# Reading a Binding Site, One Change at a Time

The target is a glyoxalase/fosfomycin resistance/dioxygenase domain-containing protein from Bacteria, possibly one domain of it: MPQPIAYLSFNGNCADAMKFYERALGGKLELMMTFGDSPMCAQMPKESLSLIAHARLALEGGDSMGALYAGDCPPSMPYEGIKGVSLTLNYDTVEQAERVFDALADGGTVTMPMQPAFWAKTWGMLVDRFGTPWIVNGENLPI

The binder is a minibinder of 93 residues, and its starting design is: SNYLSDEEIEEEIEIVEEELRGAESEEELERILENALERLSKRSSEKAFLRVFKRVMATFLEVMKELNPSANLFLEFRKGMIFYNQLIDKMRQ

Backbone model:
């Protein structure tokens, strides 16, 4: 069964964001390629060469392996932020869910504090310091 | 191991770059890229294949610009990255 992979766009802070996600979510930052070290080098202005052309974070979890892709928006394209989407994380335990929620929320905005729901022992919503919206569920309850 | 040596990889890259520079249409250019990357992914470690991708894709973008001066080269690069990631996943199976 196919699973979607998010491709996140940032406005110059992709490297910081992906290192943050590696710490908060766990996993391995397998590739972080600047425009200067990429096939686009000759096509980019010099001041853009330190921006991230492509990054890949392999995720760890209680289910199958996933990934996040990301890059910085090139200067020729308008940046509009991350809108109209939330990334949902499901953890096997309340303890893991709360740890990840707190880590992601550091420097960000909690929009729904972690609390019980009819579908999960705990859940919450936040927008992290890089503008990415998250939903975090703990241990799902039988329905 | 069945992997090509660093010297053999360099020779293969040069052959592919010459093939790309000889392409006369976008369709031909895309076929050369796809075939070269798929073939070399089977004969390269992941580290070496990243080097292959960077070199071959850079030449692809140069030729694409010549064949179609209005091409969106960032979009072409992103399509290349998507294909690269698919090949990496296949190499790990």
């Amino acid at each position: 069964m196919p699973q979607p992979i998010a491709y996140l766009s940032f406005n110059g802070n992709c490297a910081d964001a992906m290192k943050f996600y590696e710490r908060a979510l766990g996993g391995k930052l397998e590739l972080m390629m600047t425009f200067g070290d990429s096939p686009m080098c000759a096509q980019m202005p010099k001041e853009s060469l330190s921006l991230i052309a492509h990054a890949r974070l392999a995720l760890e979890g209680g289910d199958s392996m996933g990934a996040l892709y990301a890059g910085d928006c090139p200067p020729s394209m308008p940046y509009e932020g991350i809108k109209g989407v939330s990334l949902t994380l499901n953890y096997d335990t309340v303890e893991q869910a709360e740890r990840v929620f707190d880590a992601l929320a550091d420097g960000g905005t909690v929009t729904m504090p972690m609390q019980p729901a009819f579908w999960a022992k705990t859940w919450g919503m936040l927008v992290d310091r890089f503008g990415t919206p998250w939903i975090v569920n703990g241990e799902n309850l039988p329905i | 191991s069945n992997y090509l040596s660093d010297e053999e990889i360099e020779e293969e890259i040069e052959i592919v770059e010459e093939e790309l520079r000889g392409a006369e249409s976008e369709e031909e250019l895309e076929r050369i890229l796809e075939n070269a990357l798929e073939r070399l992914s089977k004969r390269s470690s992941e580290k070496a294949f990243l080097r292959v991708f960077k070199r071959v894709m850079a030449t692809f973008l140069e030729v694409m610009k010549e064949l179609n001066p209005s091409a969106n080269l960032f979009l072409e690069f992103r399509k290349g990255m998507i294909f690269y990631n698919q090949l990496i996943d296949k190499m790990r199976q």

Where does the binder sit? Its helices 3 and 4 lie against a patch built from target strands, loops and a little helix. The middle of the patch is largely hydrophobic, with target residues M33, P39, M40 and A53, and F35, P74 and M77 to one side. Charged and polar target residues lie around it: D37, Q43, E30, H54 and R56. In the starting design, binder F77 packs in the middle, F74 covers F35, P74 and M77, and K54 pairs with D37.

How is a change judged? The structures are computed models, and each effect on binding is read from a structure prediction model's interface score, not measured in a lab. Each candidate is compared with the parent, the best design so far.

## 1. N35D

What happens when N35, on binder helix 2, becomes D? The change is predicted to be neutral, and the parent stays. N35 has no steady contact with the target, and neither does D35. The new negative charge probably has no target partner close enough to matter.

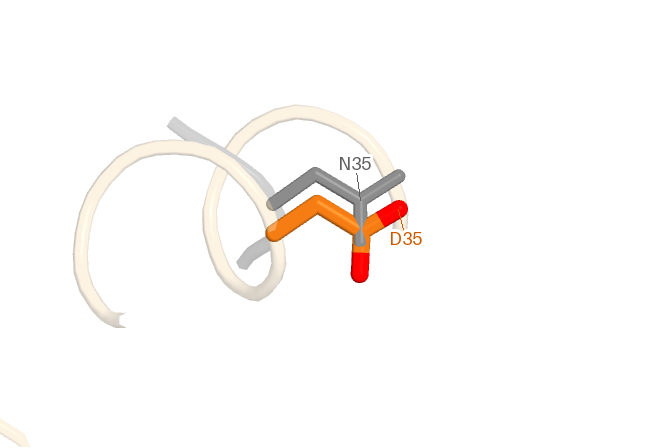
Close-up of N35D, with the old side chain in gray and the new one in orange; target residues would be blue, but none is close enough to be drawn. Only one of the repeated predictions is pictured each time, with dashes for its possible hydrogen bonds; only those that persist from model to model count as bonds in the text.

## 2. L61Q

L61 sits on binder helix 3, against target P39 and M40. How does Q do in its place? This candidate is inferior by the score, and the parent stays. L61 packs firmly on both target residues, while Q61 only grazes them. A likely reason is that a polar side chain is a poor match for this hydrophobic surface.

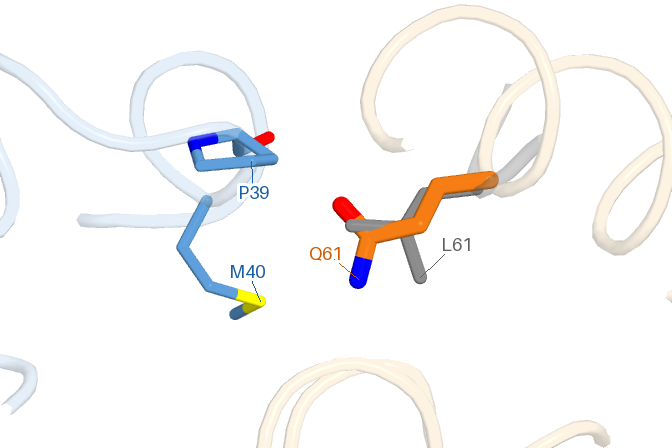
Close-up of L61Q with target residues P39 and M40.

## 3. F77L

Can L stand in for F77, the binder helix 4 residue in the middle of the site? The change is predicted to weaken binding, so F77 is kept. F77 packs on target M33, S38, P39, M40 and A53, whereas L77 keeps only P39 and M40. L is still hydrophobic, but it is smaller and lacks the aromatic ring, which probably leaves part of the surface uncovered.

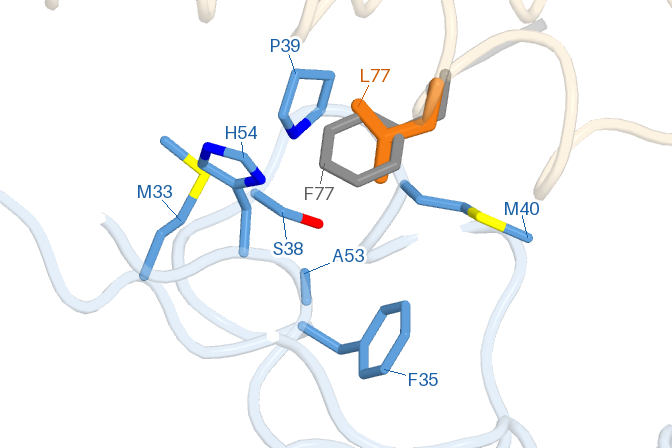
Close-up of F77L with target residues M33, F35, S38, P39, M40, A53 and H54.

## 4. I88M

What does M do at position 88, on binder helix 4? It scores level with the parent, which is not replaced. I88 makes only a slight contact with target R56, and M88 makes no steady one. With so little contact to begin with, there is probably little to lose.

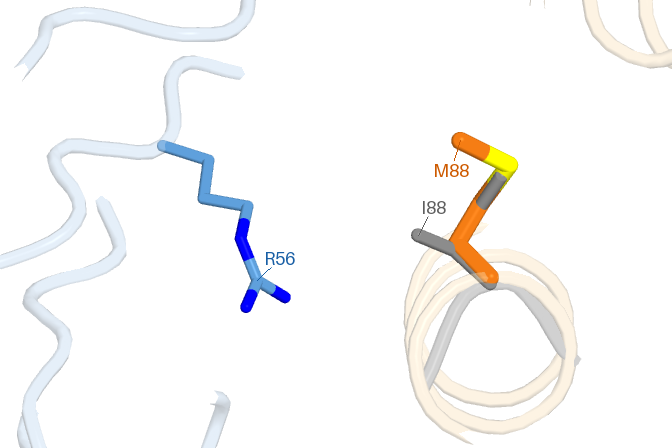
Close-up of I88M with target residue R56.

## 5. V56N + F74Y

What if two changes arrive together, V56N on binder helix 3 and F74Y on helix 4? The pair is predicted to strengthen binding, and the candidate becomes the new parent, carrying N56 and Y74 forward. The contacts do not show why. Position 56 has no steady target contact before or after, and Y74 packs on the same target residues as F74 did: F35, P74 and M77. Y adds a polar hydroxyl to the ring, but no new hydrogen bond to the target appears. Since the changes come together, neither can be given the credit.

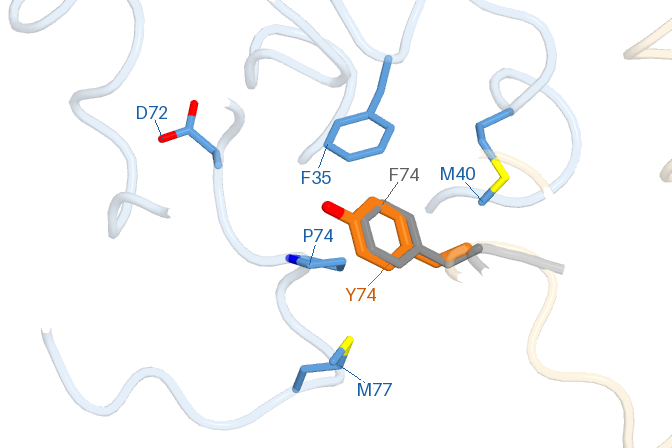
Close-up of F74Y with target residues F35, M40, D72, P74 and M77.

## 6. M81S

M81, on binder helix 4, packs on target M33 and H54. What if it becomes S? The candidate scores below the parent and is not carried forward. S81 still touches H54 but no longer reaches M33. Binder F77 picks up a contact with H54, which does not make up for the change. S is both smaller and more polar than M, so the loss of hydrophobic cover over M33 is a reasonable explanation.

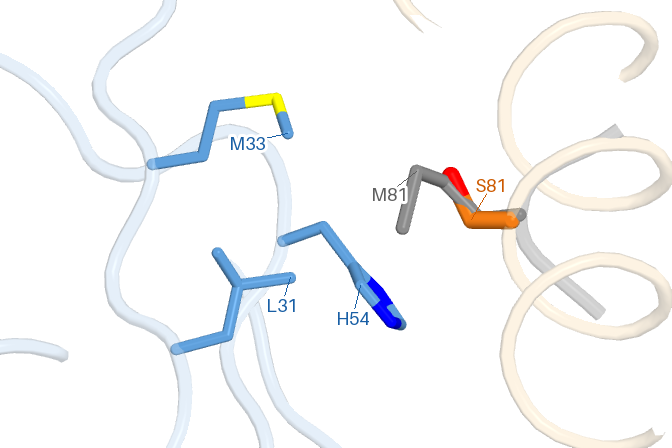
Close-up of M81S with target residues L31, M33 and H54.

## 7. R78E

Does it matter if the charge at position 78, on binder helix 4, is reversed? By the score it makes no real difference, and R78 stays in the parent. R78 packs on target Y7, and E78 scarcely meets it, while binder Y74 gains a contact with target M40. R78 has no charged partner on the target here, which may be why reversing its charge costs so little.

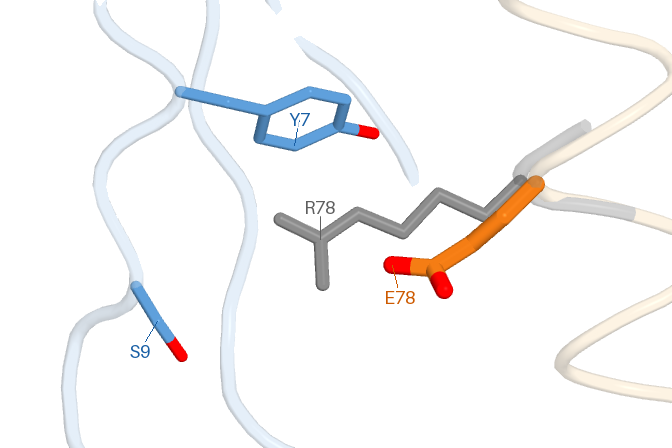
Close-up of R78E with target residues Y7 and S9.

## 8. K65P

K65 lies near the end of binder helix 3 and hydrogen-bonds to target Q43. What follows if it becomes P? The predicted effect is neutral, and the parent keeps K65. P65 has no steady target contact, so the hydrogen bond is gone without a visible penalty. It probably contributes little to the predicted binding.

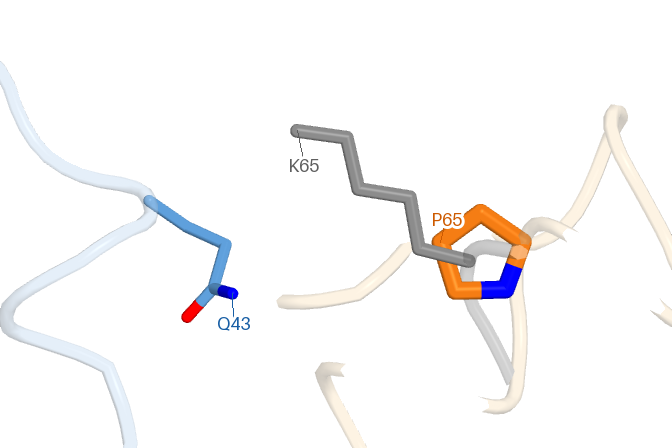
Close-up of K65P with target residue Q43.

## 9. L50H + F77W

How does a larger ring at position 77 fare when L50H, on binder helix 3, comes with it? This candidate is far inferior by the score, and the parent stands. In the parent, L50 makes only slight contact with target L31 and M33, and H50 does the same. W77 keeps P39, M40 and A53, gains M33 and a hydrogen bond to the backbone of A53, but loses S38. Elsewhere, the hydrogen bond from the backbone of binder N85 to target R56 disappears. W may be too bulky for this spot, but the paired change leaves the blame unsettled.

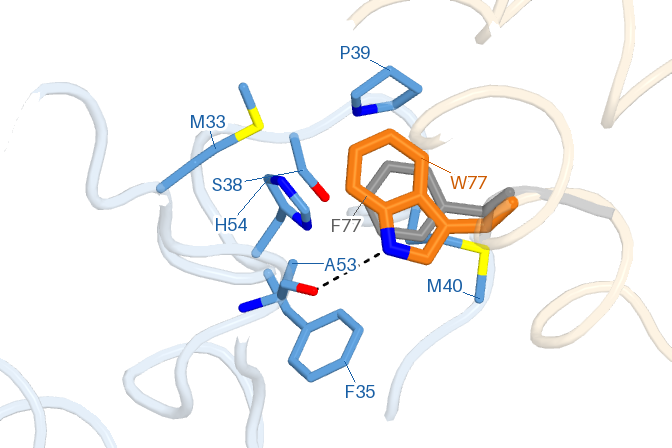
Close-up of F77W with target residues M33, F35, S38, P39, M40, A53 and H54.

## 10. Y74W

Would W suit position 74, where Y now sits against target F35, P74 and M77? A predicted loss is the answer, and Y74 remains. W74 packs on the same target residues, so its own contacts do not explain the drop. The hydrogen bond from the backbone of binder N85 to target R56 is lost. The greater bulk of W may disturb the fit, though that is only an inference.

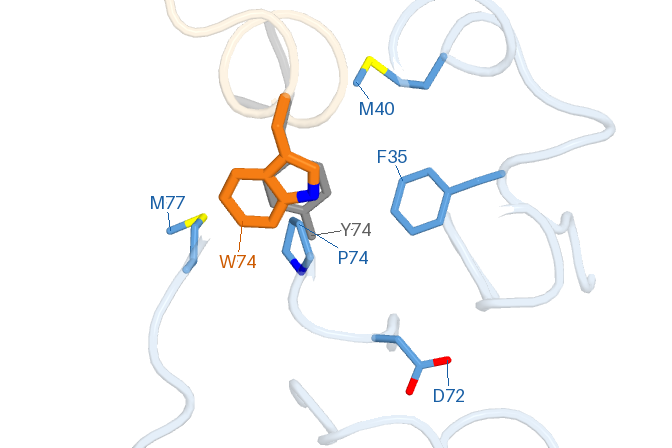
Close-up of Y74W with target residues F35, M40, D72, P74 and M77.

## 11. M57F

What does an aromatic ring do at position 57, on binder helix 3? Predicted binding is about the same, and M57 stays. Both M57 and F57 pack on target P39, and binder F53 now joins them there. The backbone hydrogen bond from N85 to R56 is lost here too, yet the score holds, so that loss alone does not reliably signal weaker predicted binding. P39 probably accepts either hydrophobic side chain.

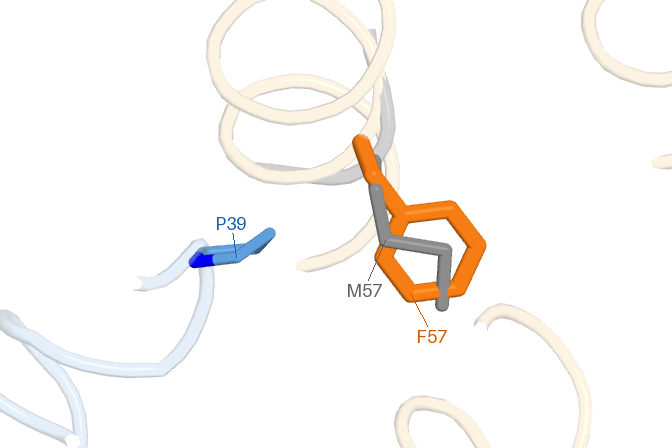
Close-up of M57F with target residue P39.

## 12. F77P

What if F77 becomes P, in the middle of binder helix 4? The change is predicted to be strongly deleterious, and the parent is kept. F77 packs on target S38, P39, M40 and A53; the model cannot place P77 with any confidence, so its contacts cannot be read. P is known to disrupt helices, and here it also removes the aromatic ring, so either effect could contribute.

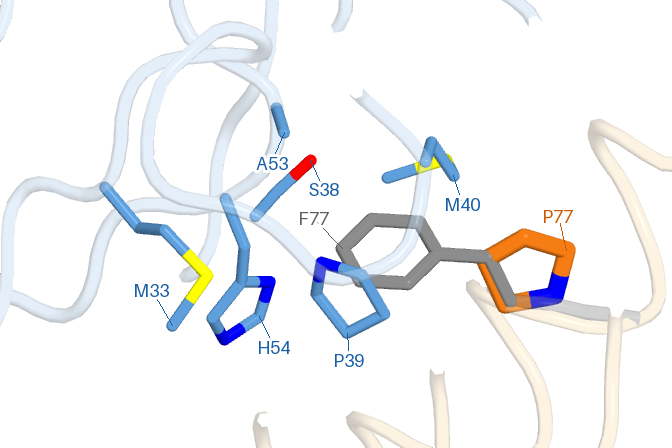
Close-up of F77P with target residues M33, S38, P39, M40, A53 and H54.

## 13. R92Q

R92, near the end of binder helix 4, forms a salt bridge with target E30 but also sits close to R56, which has the same charge. What if it becomes neutral Q? The candidate neither gains nor loses by the score, and R92 stays. Q92 only brushes E30 and R56. Losing the attraction to E30 may be offset by losing the repulsion from R56.

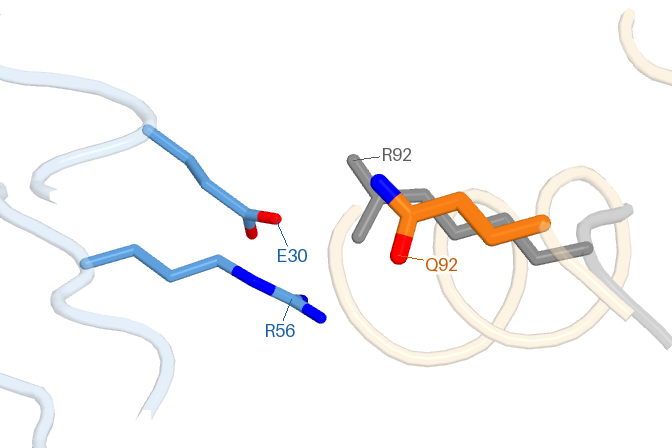
Close-up of R92Q with target residues E30 and R56.

## 14. Y74L + R92K

Can position 74 do without a ring, when R92K is changed alongside it? The pair scores below the parent, which is retained. L74 keeps target F35 and P74, gains M40 and loses M77, while binder L73 also reaches M40. K92 keeps the salt bridge with E30 and the closeness to R56. Losing the ring at 74 is a plausible cause, because the contacts at 92 are unchanged, but the pair does not isolate it.

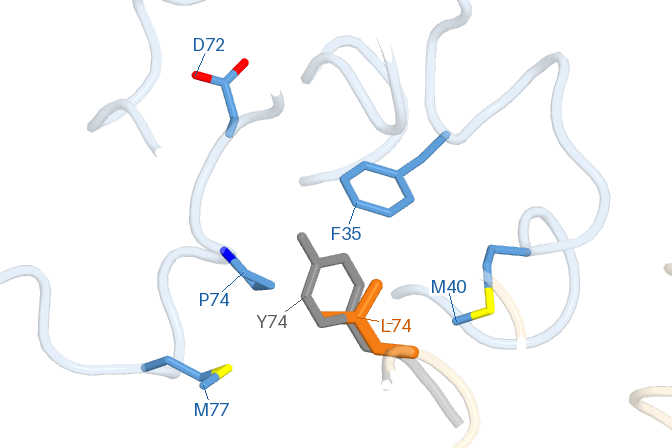
Close-up of Y74L with target residues F35, M40, D72, P74 and M77.

## 15. N85E

What does a negative charge do at position 85, on binder helix 4, beside target H54, R56 and Y69? It is predicted to be beneficial, and this candidate becomes the new parent, carrying E85 forward. N85 hydrogen-bonds to H54 and R56, also bonds to R56 through its backbone, and packs on Y69. E85 keeps the hydrogen bond to H54, packs on all three target residues and forms a salt bridge with R56. Binder I82 gains contacts with Y7 and Y69, while K65 loses its hydrogen bond to Q43. The likely reason for the gain is the pairing of opposite charges at R56.

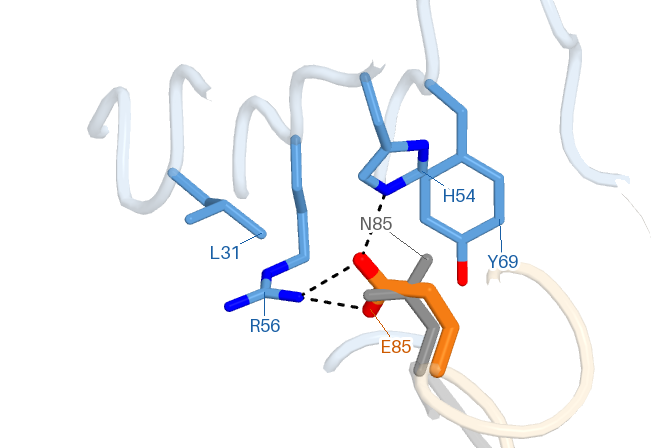
Close-up of N85E with target residues L31, H54, R56 and Y69.

## 16. F77V + R92K

How does a small, branched side chain do at position 77, with R92K beside it? The candidate scores far below the parent and is dropped. Of the target residues F77 packs on, V77 keeps only M40, losing S38, P39 and A53. Y74 gains M40, and K92 keeps the contacts R92 had. V is probably too small to cover this surface, although the two changes are not separated.

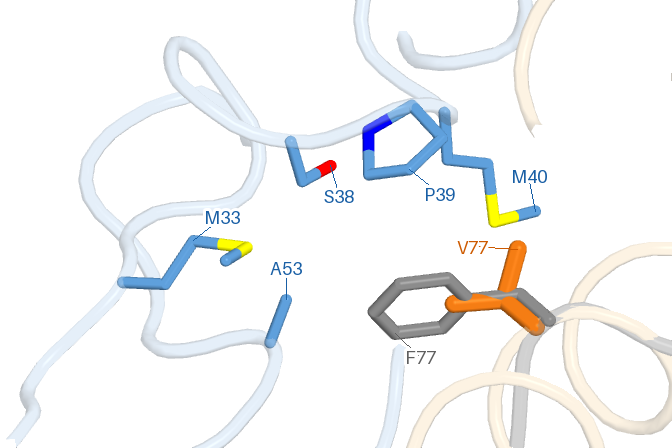
Close-up of F77V with target residues M33, S38, P39, M40 and A53.

## 17. M57Y + D89Y

What if Y appears at both 57, on binder helix 3, and 89, on helix 4? Together the changes are predicted to be neutral, and the parent stays. Y57 packs on target P39 as M57 does. D89 hydrogen-bonds to and packs on target S64; Y89 gives that up and packs on M65 instead. Binder I82 also loses Y69. The new contact at M65 may balance the losses, but the pair cannot show this.

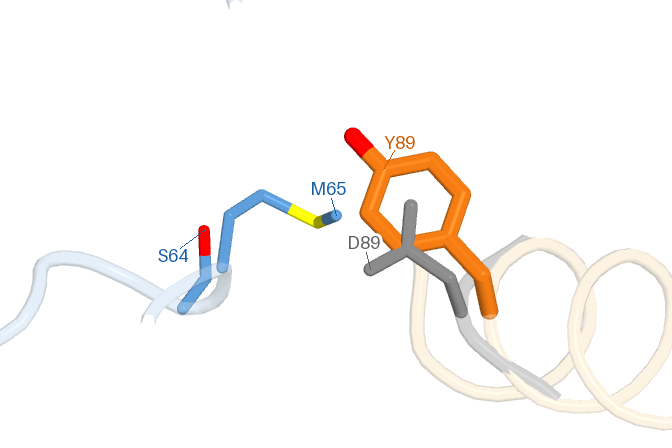
Close-up of D89Y with target residues S64 and M65.

## 18. M57W + F77Y

What do M57W, on binder helix 3, and F77Y, on helix 4, do together? They bring a large predicted loss, and the parent is kept. W57 still packs on target P39. Y77 keeps P39, M40 and A53 but loses S38, and binder K54 loses its hydrogen bond to the backbone of D37. The added polarity at 77 or the added bulk at 57 could be at fault; the pair cannot say which.

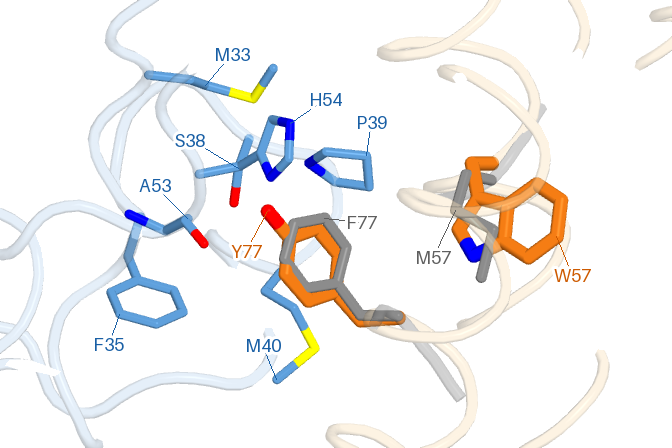
Close-up of F77Y and M57W with target residues M33, F35, S38, P39, M40, A53 and H54.

## What does this target want from a binder?

The best design overall is the parent left standing, which differs from the start by V56N, F74Y and N85E and is far superior to it by the score: SNYLSDEEIEEEIEIVEEELRGAESEEELERILENALERLSKRSSEKAFLRVFKRNMATFLEVMKELNPSANLYLEFRKGMIFYEQLIDKMRQ

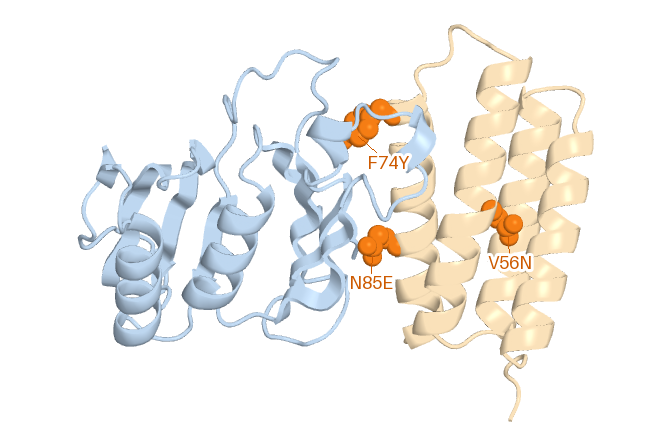
The whole final complex, with the target in pale blue, the binder in pale orange, and the side chains that differ from the start as orange spheres.

The predictions favor F at binder position 77, against target S38, P39, M40 and A53. L and P each score lower there on their own, and W, V and Y do so in company with other changes. Beside it, they favor hydrophobic side chains at 61, over P39 and M40, and at 81, over M33 and H54; a polar Q or a small S is best avoided there.

At 74, facing F35, P74 and M77, Y is the favored choice. W scores lower, and so does L, though L comes with a second change. The benefit of Y over F remains unproven, because it arrives with V56N.

At 85, the predictions favor an acidic side chain, E, which can pair with target R56 and still meet H54. This is the clearest gain, since the change stands alone.

Other positions look forgiving. M or F serves at 57 over P39, and single changes at 65, 78 and 92 leave the score about level, even where a hydrogen bond or salt bridge is lost. K54, which pairs with D37, and A58, which packs on P39, are never changed, so keeping them is prudent rather than proven. The broader lesson is to protect the hydrophobic middle first, then place charge where the target offers an opposite one.